# Redesigning an antibody against an HMA domain-containing protein

The target is an HMA domain-containing protein from Gemmatimonadota. Its modelled binding site is formed mostly by strands, with neighbouring loops and part of a helix.

Target sequence: MAEPKECGCHVRPLEPKAVPPDRATVTACLAVWGMGCPNCATRVRNALVGLQGVAATYVSLAPPIASVRYDPASVTESDLIAAVAGAAAGTSHEYWARILL

Starting antibody Fv, heavy and light variable domains: VH: EVQLVESGGGLVQPGGSLRLSCAASEFTLSKYGMSWVRQAPGKGLEWVSVIKGRSLIYYADSVKGRFTISRDSSKNTLYLQMNSLRAEDTAVYYCARDDSQVPFDYWGQGTLVTVSS VL: DIQMTQPPSPLFASVGDRVTITCRASQSILLALAWYQQKPGKAPKLLIYKASTLQSGVPSRFSGSGSETEFTLTISSLQPDDFATYYCQQQFGDLWTFGQGTKVEIK

The two are predicted to dock like this:
């Protein structure tokens, strides 16, 4: 197992936006590549919770996955994939996601 | 129409080197995951290596330290540098594209590498 | 490493048969399982991904099921074009391993 690494600058977790529970009806699970440390996981989580219509997100390093509960009328699977990739913007990191379910 | 065309295979002695190429058309190679998969004669498929996006790179244990995957965005081409070749590396080598929603949706037709004394 | 196990080859069948091929993972891979068809001298062709999603252009007689560690490819009514080798592949971890393949041969 690879040792955890520090990923540079500290990243503060963002709070999810309010989404009515009866609208956030879908949960997606994504495999995520490129997360090497807790700051990476927080960066990915922040990118996902920043999407309009995401009610909850959980990101794990081991196994490296993200769970996202969202309003499917507001957020698409492509939006989720793009948000994960975009979480690396302005950093030396790179993230890649694929929908598992 | 998406196409992947492998080249650079051939006969090489044990301990030798080869570089395989996989030319992509009708998509931007750097926006996808790209893998090398090999198949020894009469045997099953074996994953060899993947590059995801720009820099996320993984290898099978059997080739780690000997093979290097890379790409050249200006030529829209994936490469596999194979060093310290062994007889068990003899195989048809395929490149395959991994879309984030549909894995390994397109494959090339393969290039044969034969490692023989 | 996640090991993928398929039944021994060959599997003998006749045109019209319902054919099932199983694939077992050594640990849970959730739904991260693909099925491929390969004919001699040809590249593999993706049939099914995410365990049960049929790839565009694949005949509807093909279906997939399962989750976690146990997966099944089903051909509801075998056609002459379906005599081939079938591979499963996990794409859950960093190392993407294939099963050893199951060849479907004419009985």
């Amino acid at each position: 197992m690879a040792e955890p690494k520090e990923c540079g600058c500290h990243v503060r977790p963002l709070e999810p936006k309010a989404v009515p529970p009866d609208r956030a009806t879908v949960t997606a699970c994504l495999a995520v590549w490129g997360m090497g440390c807790p700051n990476c996981a927080t960066r990915v989580r922040n990118a996902l919770v920043g999407l309009q219509g995401v009610a909850a997100t959980y990101v794990s390093l081991a196994p490296p996955i993200a769970s996202v509960r969202y309003d499917p009328a507001s957020v698409t699977e492509s939006d989720l994939i793009a948000a994960v990739a975009g979480a690396a913007a302005g950093t030396s990191h790179e993230y890649w996601a694929r929908i598992l379910l | 129409e998406v196409q992947l065309v492998e080249s650079g295979g051939g006969l090489v002695q044990p301990g030798g080197s080869l570089r395989l190429s996989c030319a992509a058309s009708e998509f931007t190679l750097s926006k996808y995951g790209m893998s090398w998969v090999r198949q020894a004669p009469g045997k099953g498929l074996e994953w060899v290596s993947v590059i995801k996006g720009r820099s996320l790179i993984y290898y099978a244990d059997s080739v780690k330290g000997r093979f290097t995957i890379s790409r050249d965005s200006s030529k829209n081409t994936l490469y596999l540098q194979m060093n310290s070749l062994r007889a068990e590396d003899t195989a048809v080598y395929y490149c395959a594209r991994d879309d984030s929603q549909v894995p390994f949706d397109y494959w090339g037709q393969g290039t044969l590498v034969t490692v023989s004394s | 490493d996640i090991q993928m196990t398929q039944p021994p080859s060959p599997l003998f069948a006749s045109v019209g048969d319902r054919v099932t091929i199983t694939c077992r993972a050594s640990q849970s891979i959730l739904l991260a399982l693909a099925w491929y068809q390969q004919k001699p001298g040809k590249a593999p062709k993706l049939l099914i991904y995410k365990a049960s999603t049929l790839q565009s252009g694949v005949p509807s007689r093909f279906s997939g099921s399962g989750s976690e560690t146990e997966f099944t490819l089903t051909i509801s009514s075998l056609q002459p074009d379906d005599f081939a080798t079938y591979y499963c592949q996990q794409q859950f971890g960093d190392l993407w391993t294939f099963g050893q393949g199951t060849k479907v041969e004419i009985k």

Each chain is numbered sequentially, not by an antibody convention, and antibody residues are marked heavy or light. Every trial changes the best design so far, called the reference. The structures and binding outcomes are all computed, and only experiments could confirm them.

1. How should heavy K52P + light D94E rank against the reference in predicted binding? Result: Far below it. Heavy K52, in CDR-H2, rests against target W33 and W96, while light D94 only grazes target W33. The variant cannot be placed reliably on the target, so there are no new contacts to show which change is responsible.

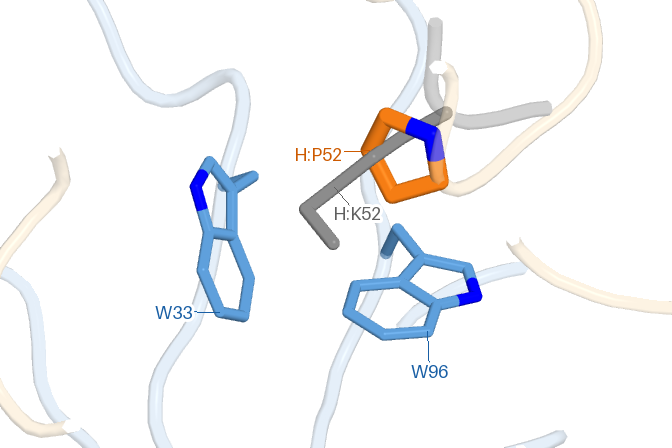
Heavy K52P beside target W33 and W96, with the old side chain gray, the new one orange and target residues blue. The close-ups each come from a single predicted structure, whose polar contacts are dashed; the description keeps to bonds found in a majority of the models.

2. Is heavy S55R predicted to retain less affinity than the reference? Result: No, about the same. This CDR-H2 serine hydrogen-bonds to target E94 through both backbone and side chain. Arginine keeps the backbone bond and trades the other for bonds to the backbone of target S92 and H93, apparently an even exchange. The starting design remains the reference.

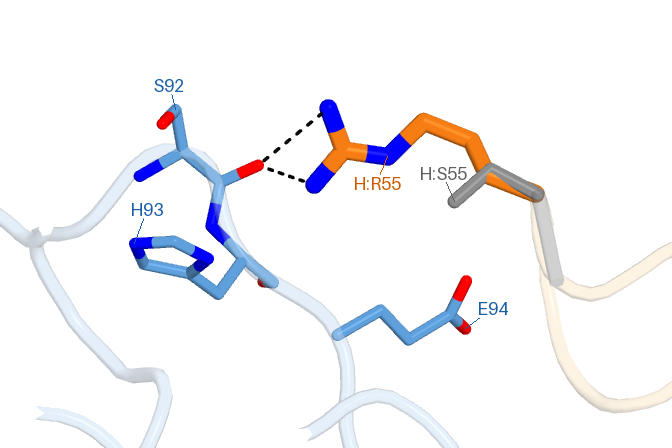
Heavy S55R with target S92, H93 and E94.

3. Is heavy G53F + L56M expected to reinforce the interaction? Result: No, it is likely to undermine it severely. Heavy G53 lightly brushes target E94 and W96, and heavy L56 lies against target W33, G34, E94 and Y95. No dependable complex emerges. A ring in place of glycine may crowd CDR-H2, though the methionine could also contribute.

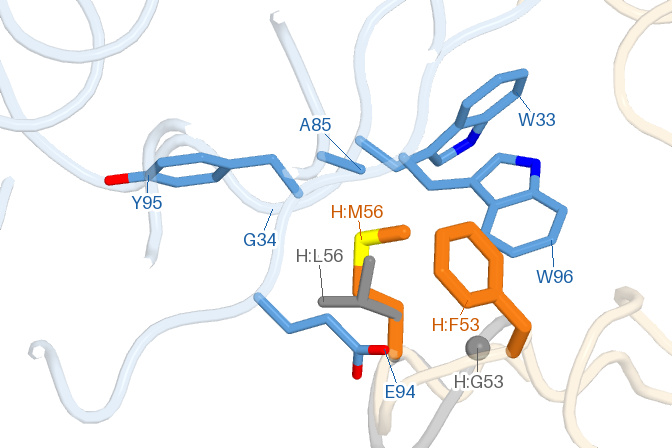
Heavy G53F + L56M laid onto the earlier pose, with target W33, G34, A85 and E94 to W96.

4. In what direction, if any, would heavy S55G move predicted binding? Result: Sharply downward. Glycine removes the hydroxyl that bonds to target E94, and the variant's placement is uncertain. Arginine gives up that same bond at little cost, so the trouble may be a floppier loop or the lack of replacement contacts.

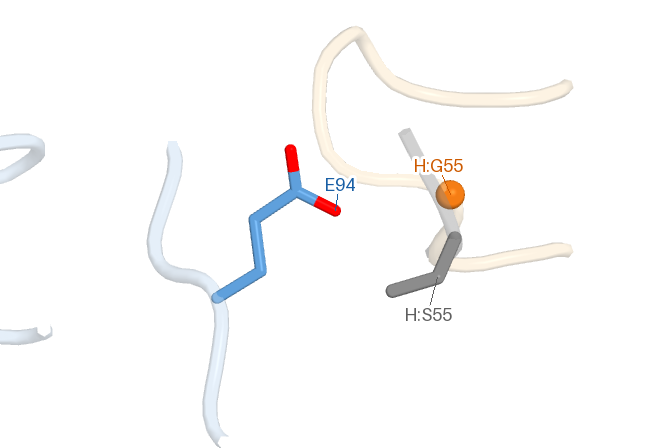
Heavy S55G laid onto the earlier pose, beside target E94.

5. Where should light Q91L rank in predicted binding? Result: Above the reference. The CDR-L3 glutamine lies against target R98 and hydrogen-bonds to it. Leucine preserves the packing, and the hydrogen bond now comes from its backbone. A nonpolar side chain may better suit the hydrocarbon stem of arginine. The change is carried forward.

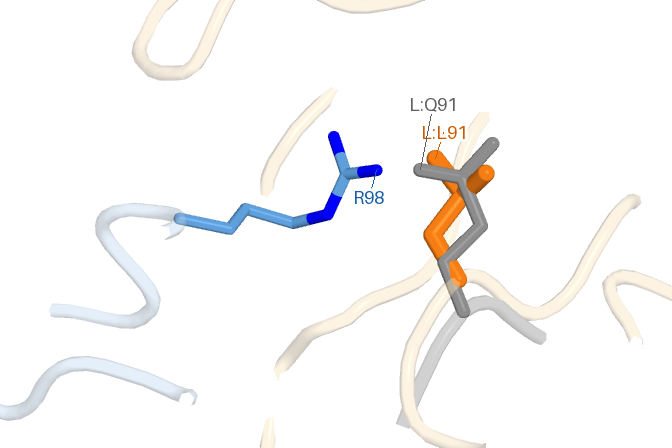
Light Q91L beside target R98.

6. Does heavy K52A + D98G retain less computed affinity than the reference? Result: Yes, far less. Heavy K52 contacts target W33 and W96, while heavy D98, in CDR-H3, meets target W96 and forms a salt bridge with target R98. The variant has no trustworthy bound structure. Shortening both side chains plausibly sacrifices packing and charge pairing together.

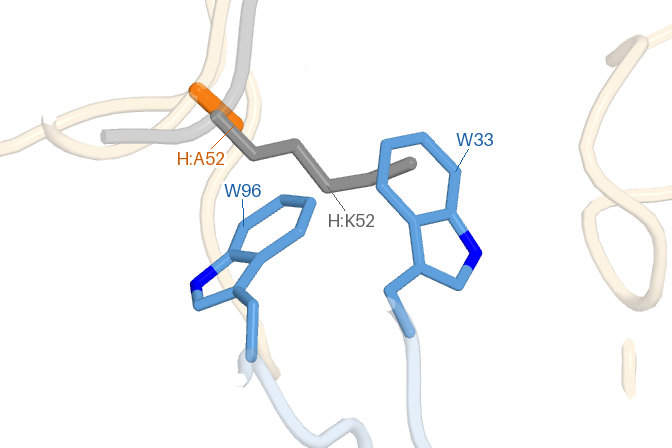
Heavy K52A with target W33 and W96.

7. Is heavy K52P alone expected to strengthen the interaction? Result: No, it likely weakens it. Lysine reaches target W33 and W96, but proline reaches only the latter. Heavy L56 gains a backbone hydrogen bond to target E94, while heavy S100 loses one to target I99. Proline's compact ring may cover the tryptophans less well or bend the loop.

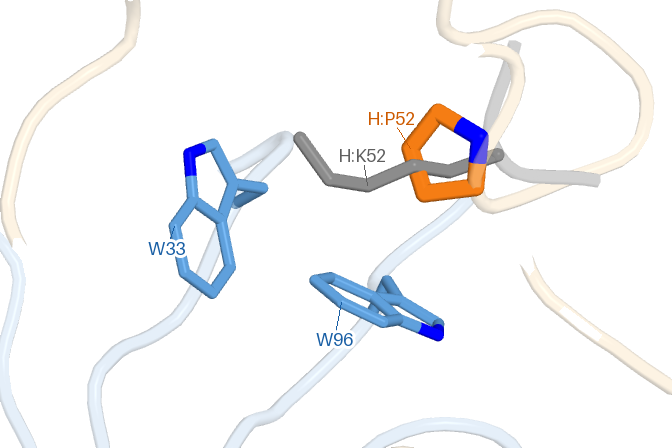
Heavy K52P with target W33 and W96.

8. Which way, if any, would heavy G53Y + light L91W shift modelled binding? Result: Steeply downward. Heavy G53 just skims target E94, and light L91 sits against target R98 with a backbone hydrogen bond. The variant finds no convincing placement. Either aromatic ring could be too large for its space, but their effects cannot be separated.

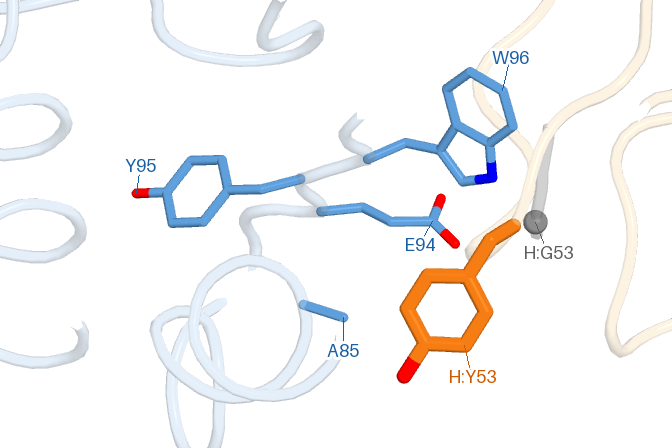
Heavy G53Y laid onto the earlier pose, with target A85, E94, Y95 and W96.

9. How should heavy G33A + S55R rank in predicted binding? Result: Above the reference. In CDR-H1, alanine's methyl turns a glancing contact with target W96 into real packing. Heavy R55 swaps serine's side-chain bond to target E94 for one to the backbone of target S92, and light F92 gains contact with target A31. The even outcome of trial 2 suggests that alanine matters, although it is not tested alone. Both changes are kept.

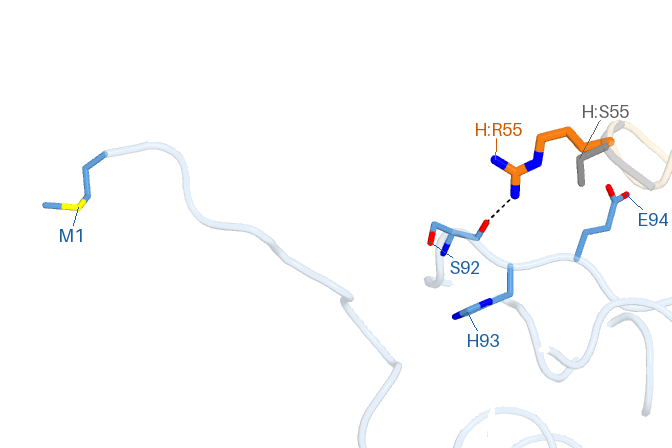
Heavy S55R with target M1, S92, H93 and E94.

10. Is heavy S100P predicted to hold less affinity than the reference? Result: Yes, it holds less. Proline preserves this CDR-H3 serine's packing against target I81 and W96, as well as its backbone bond to target I99. It cannot donate a hydrogen bond, however, and the one to the backbone of target A97 disappears, which probably explains the drop.

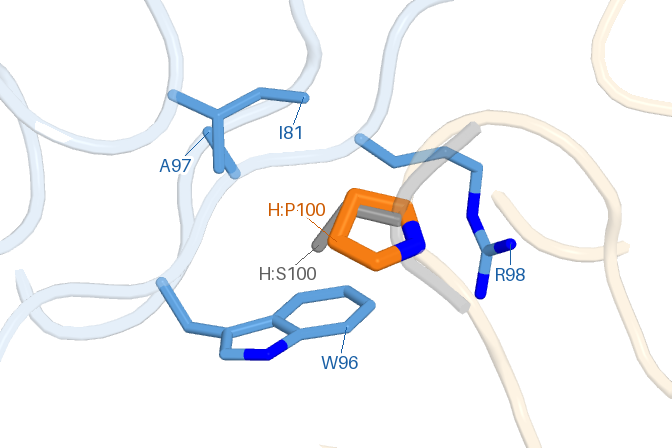
Heavy S100P with target I81, W96, A97 and R98.

11. Is light G93S likely to reinforce the modelled interaction? Result: No, it likely undermines it. This CDR-L3 glycine bonds through its backbone to target W33, which serine hardly reaches. Light D94 bonds to that tryptophan instead, and light K50 gains a salt bridge with target E77. However, light K50 leaves target L100, and backbone bonds from heavy S100 to target I99 and light L91 to target R98 vanish. Glycine may permit a loop shape that serine disfavors.

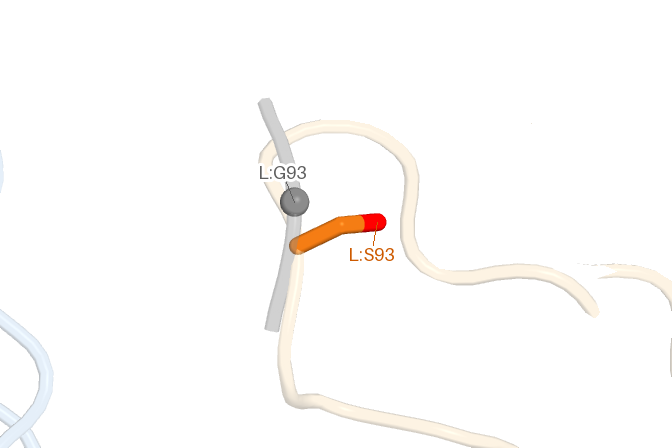
Light G93S, with no target residue near enough to draw.

12. In what direction, if any, would heavy L56N + light A32Q move predicted binding? Result: Far downward. Heavy L56 nestles against target W33, E94, Y95 and W96. Asparagine keeps only the first of these packing contacts, while hydrogen-bonding to target G34 and E94. In CDR-L1, light A32 scarcely meets target L100, whereas glutamine presses against it and bonds to the backbone of target I99 and L100. Light K50 loses its packing on both, and heavy S100 its bond to target I99. The added polar contacts apparently cannot repay these losses.

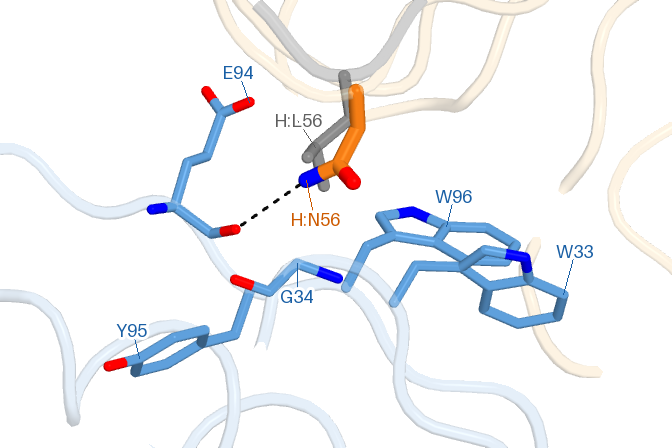
Heavy L56N with target W33, G34, E94, Y95 and W96.

13. Where should heavy D98E + light K50F rank in computed binding? Result: Far below the reference. The longer glutamate keeps the salt bridge with target R98, while phenylalanine in CDR-L2 keeps lysine's contact with target I99 but not L100. Heavy S100 loses its bond to target A97, and light L91 and F92 lose packing against target R98 and A31, respectively. Either change could be disturbing the surrounding fit.

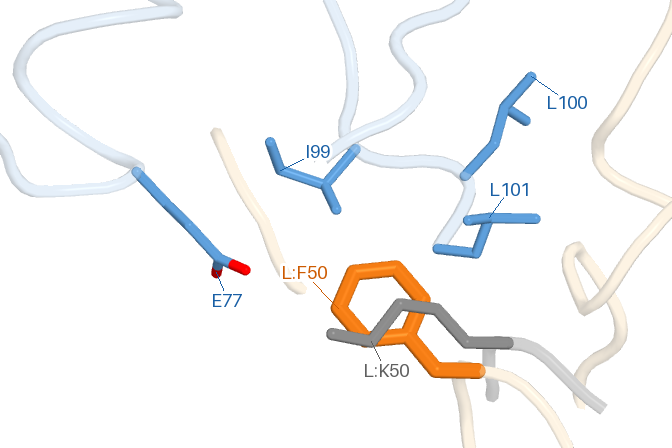
Light K50F with target E77, I99, L100 and L101.

14. Does light W96M retain less predicted affinity than the reference? Result: No, it holds more. This CDR-L3 tryptophan lies against target W33, W96 and R98, whereas methionine merely brushes the arginine. Light D94 replaces light G93 in bonding to target W33, heavy Q101 loses a bond to target S78, and heavy K52 comes near the like charge of target R98. These contacts do not explain the gain. The change is carried forward.

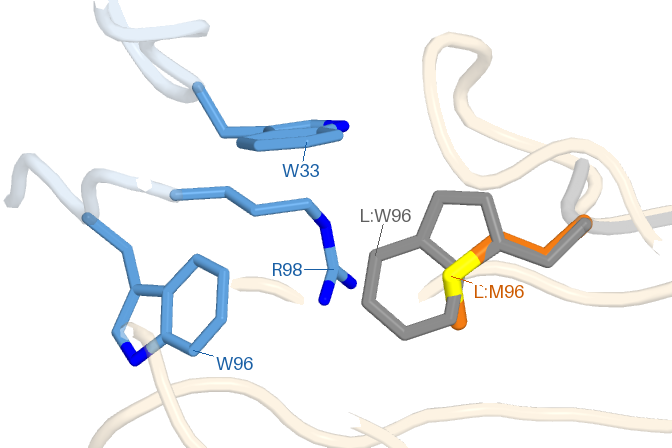
Light W96M with target W33, W96 and R98.

15. On this new reference, is heavy K52P expected to reinforce the interaction? Result: No, it likely weakens it. Proline removes the positive charge near target R98 and this time touches both target W33 and W96. Heavy L56 gains a backbone bond to target E94, and light M96 meets target W33, but light D94 loses its bond there. With such mixed contacts, an altered loop shape is a possible explanation shared with the earlier proline trials at this position.

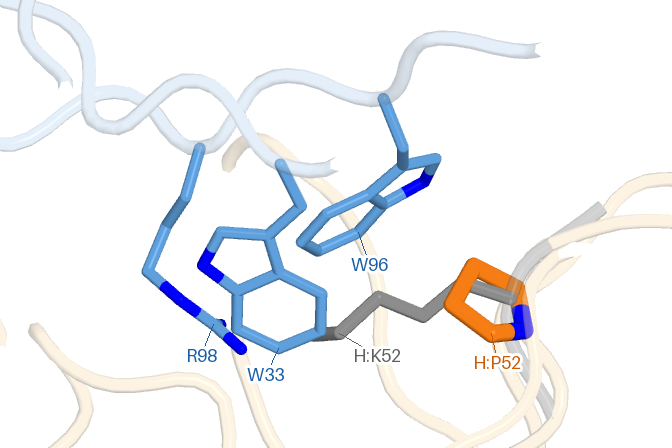
Heavy K52P with target W33, W96 and R98.

The best design comes from trial 14 and carries heavy G33A + S55R and light Q91L + W96M. It is predicted to bind far better than the start, with a confidently modelled interface.

Final sequence: VH: EVQLVESGGGLVQPGGSLRLSCAASEFTLSKYAMSWVRQAPGKGLEWVSVIKGRRLIYYADSVKGRFTISRDSSKNTLYLQMNSLRAEDTAVYYCARDDSQVPFDYWGQGTLVTVSS VL: DIQMTQPPSPLFASVGDRVTITCRASQSILLALAWYQQKPGKAPKLLIYKASTLQSGVPSRFSGSGSETEFTLTISSLQPDDFATYYCQQLFGDLMTFGQGTKVEIK

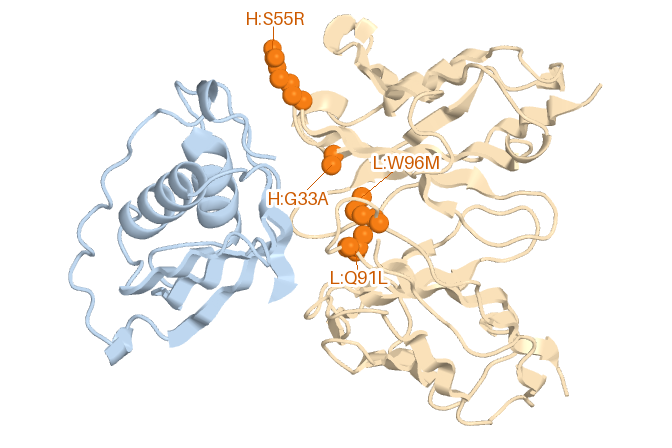
The final complex, with the target pale blue, the antibody pale orange and side chains that differ from the start as orange spheres.

What does this target want? The predictions favor close packing around target W33 and W96, supplied by a small alanine at heavy 33, a long lysine at heavy 52, leucine at heavy 56 and tyrosine at heavy 58. At target R98, they favor the short acid of heavy D98 and nonpolar light L91, with methionine preferred to tryptophan at light 96. Light L30, L31, K50 and F92 together cover the hydrophobic stretch from target I99 to L101.

Hydrogen bonds complete the modelled fit. The CDR-H2 backbone holds target E94, with serine or arginine tolerated at heavy 55, while heavy S100 bonds to the backbone of target A97 and I99, and heavy Q101 to target E77.

The predictions disfavor proline at heavy 52 or 100, glycine at heavy 55 and serine at light 93. Aromatic rings at heavy 53, light 50 or light 91, and replacements for heavy L56 or D98, also look risky, though that evidence comes only from paired changes.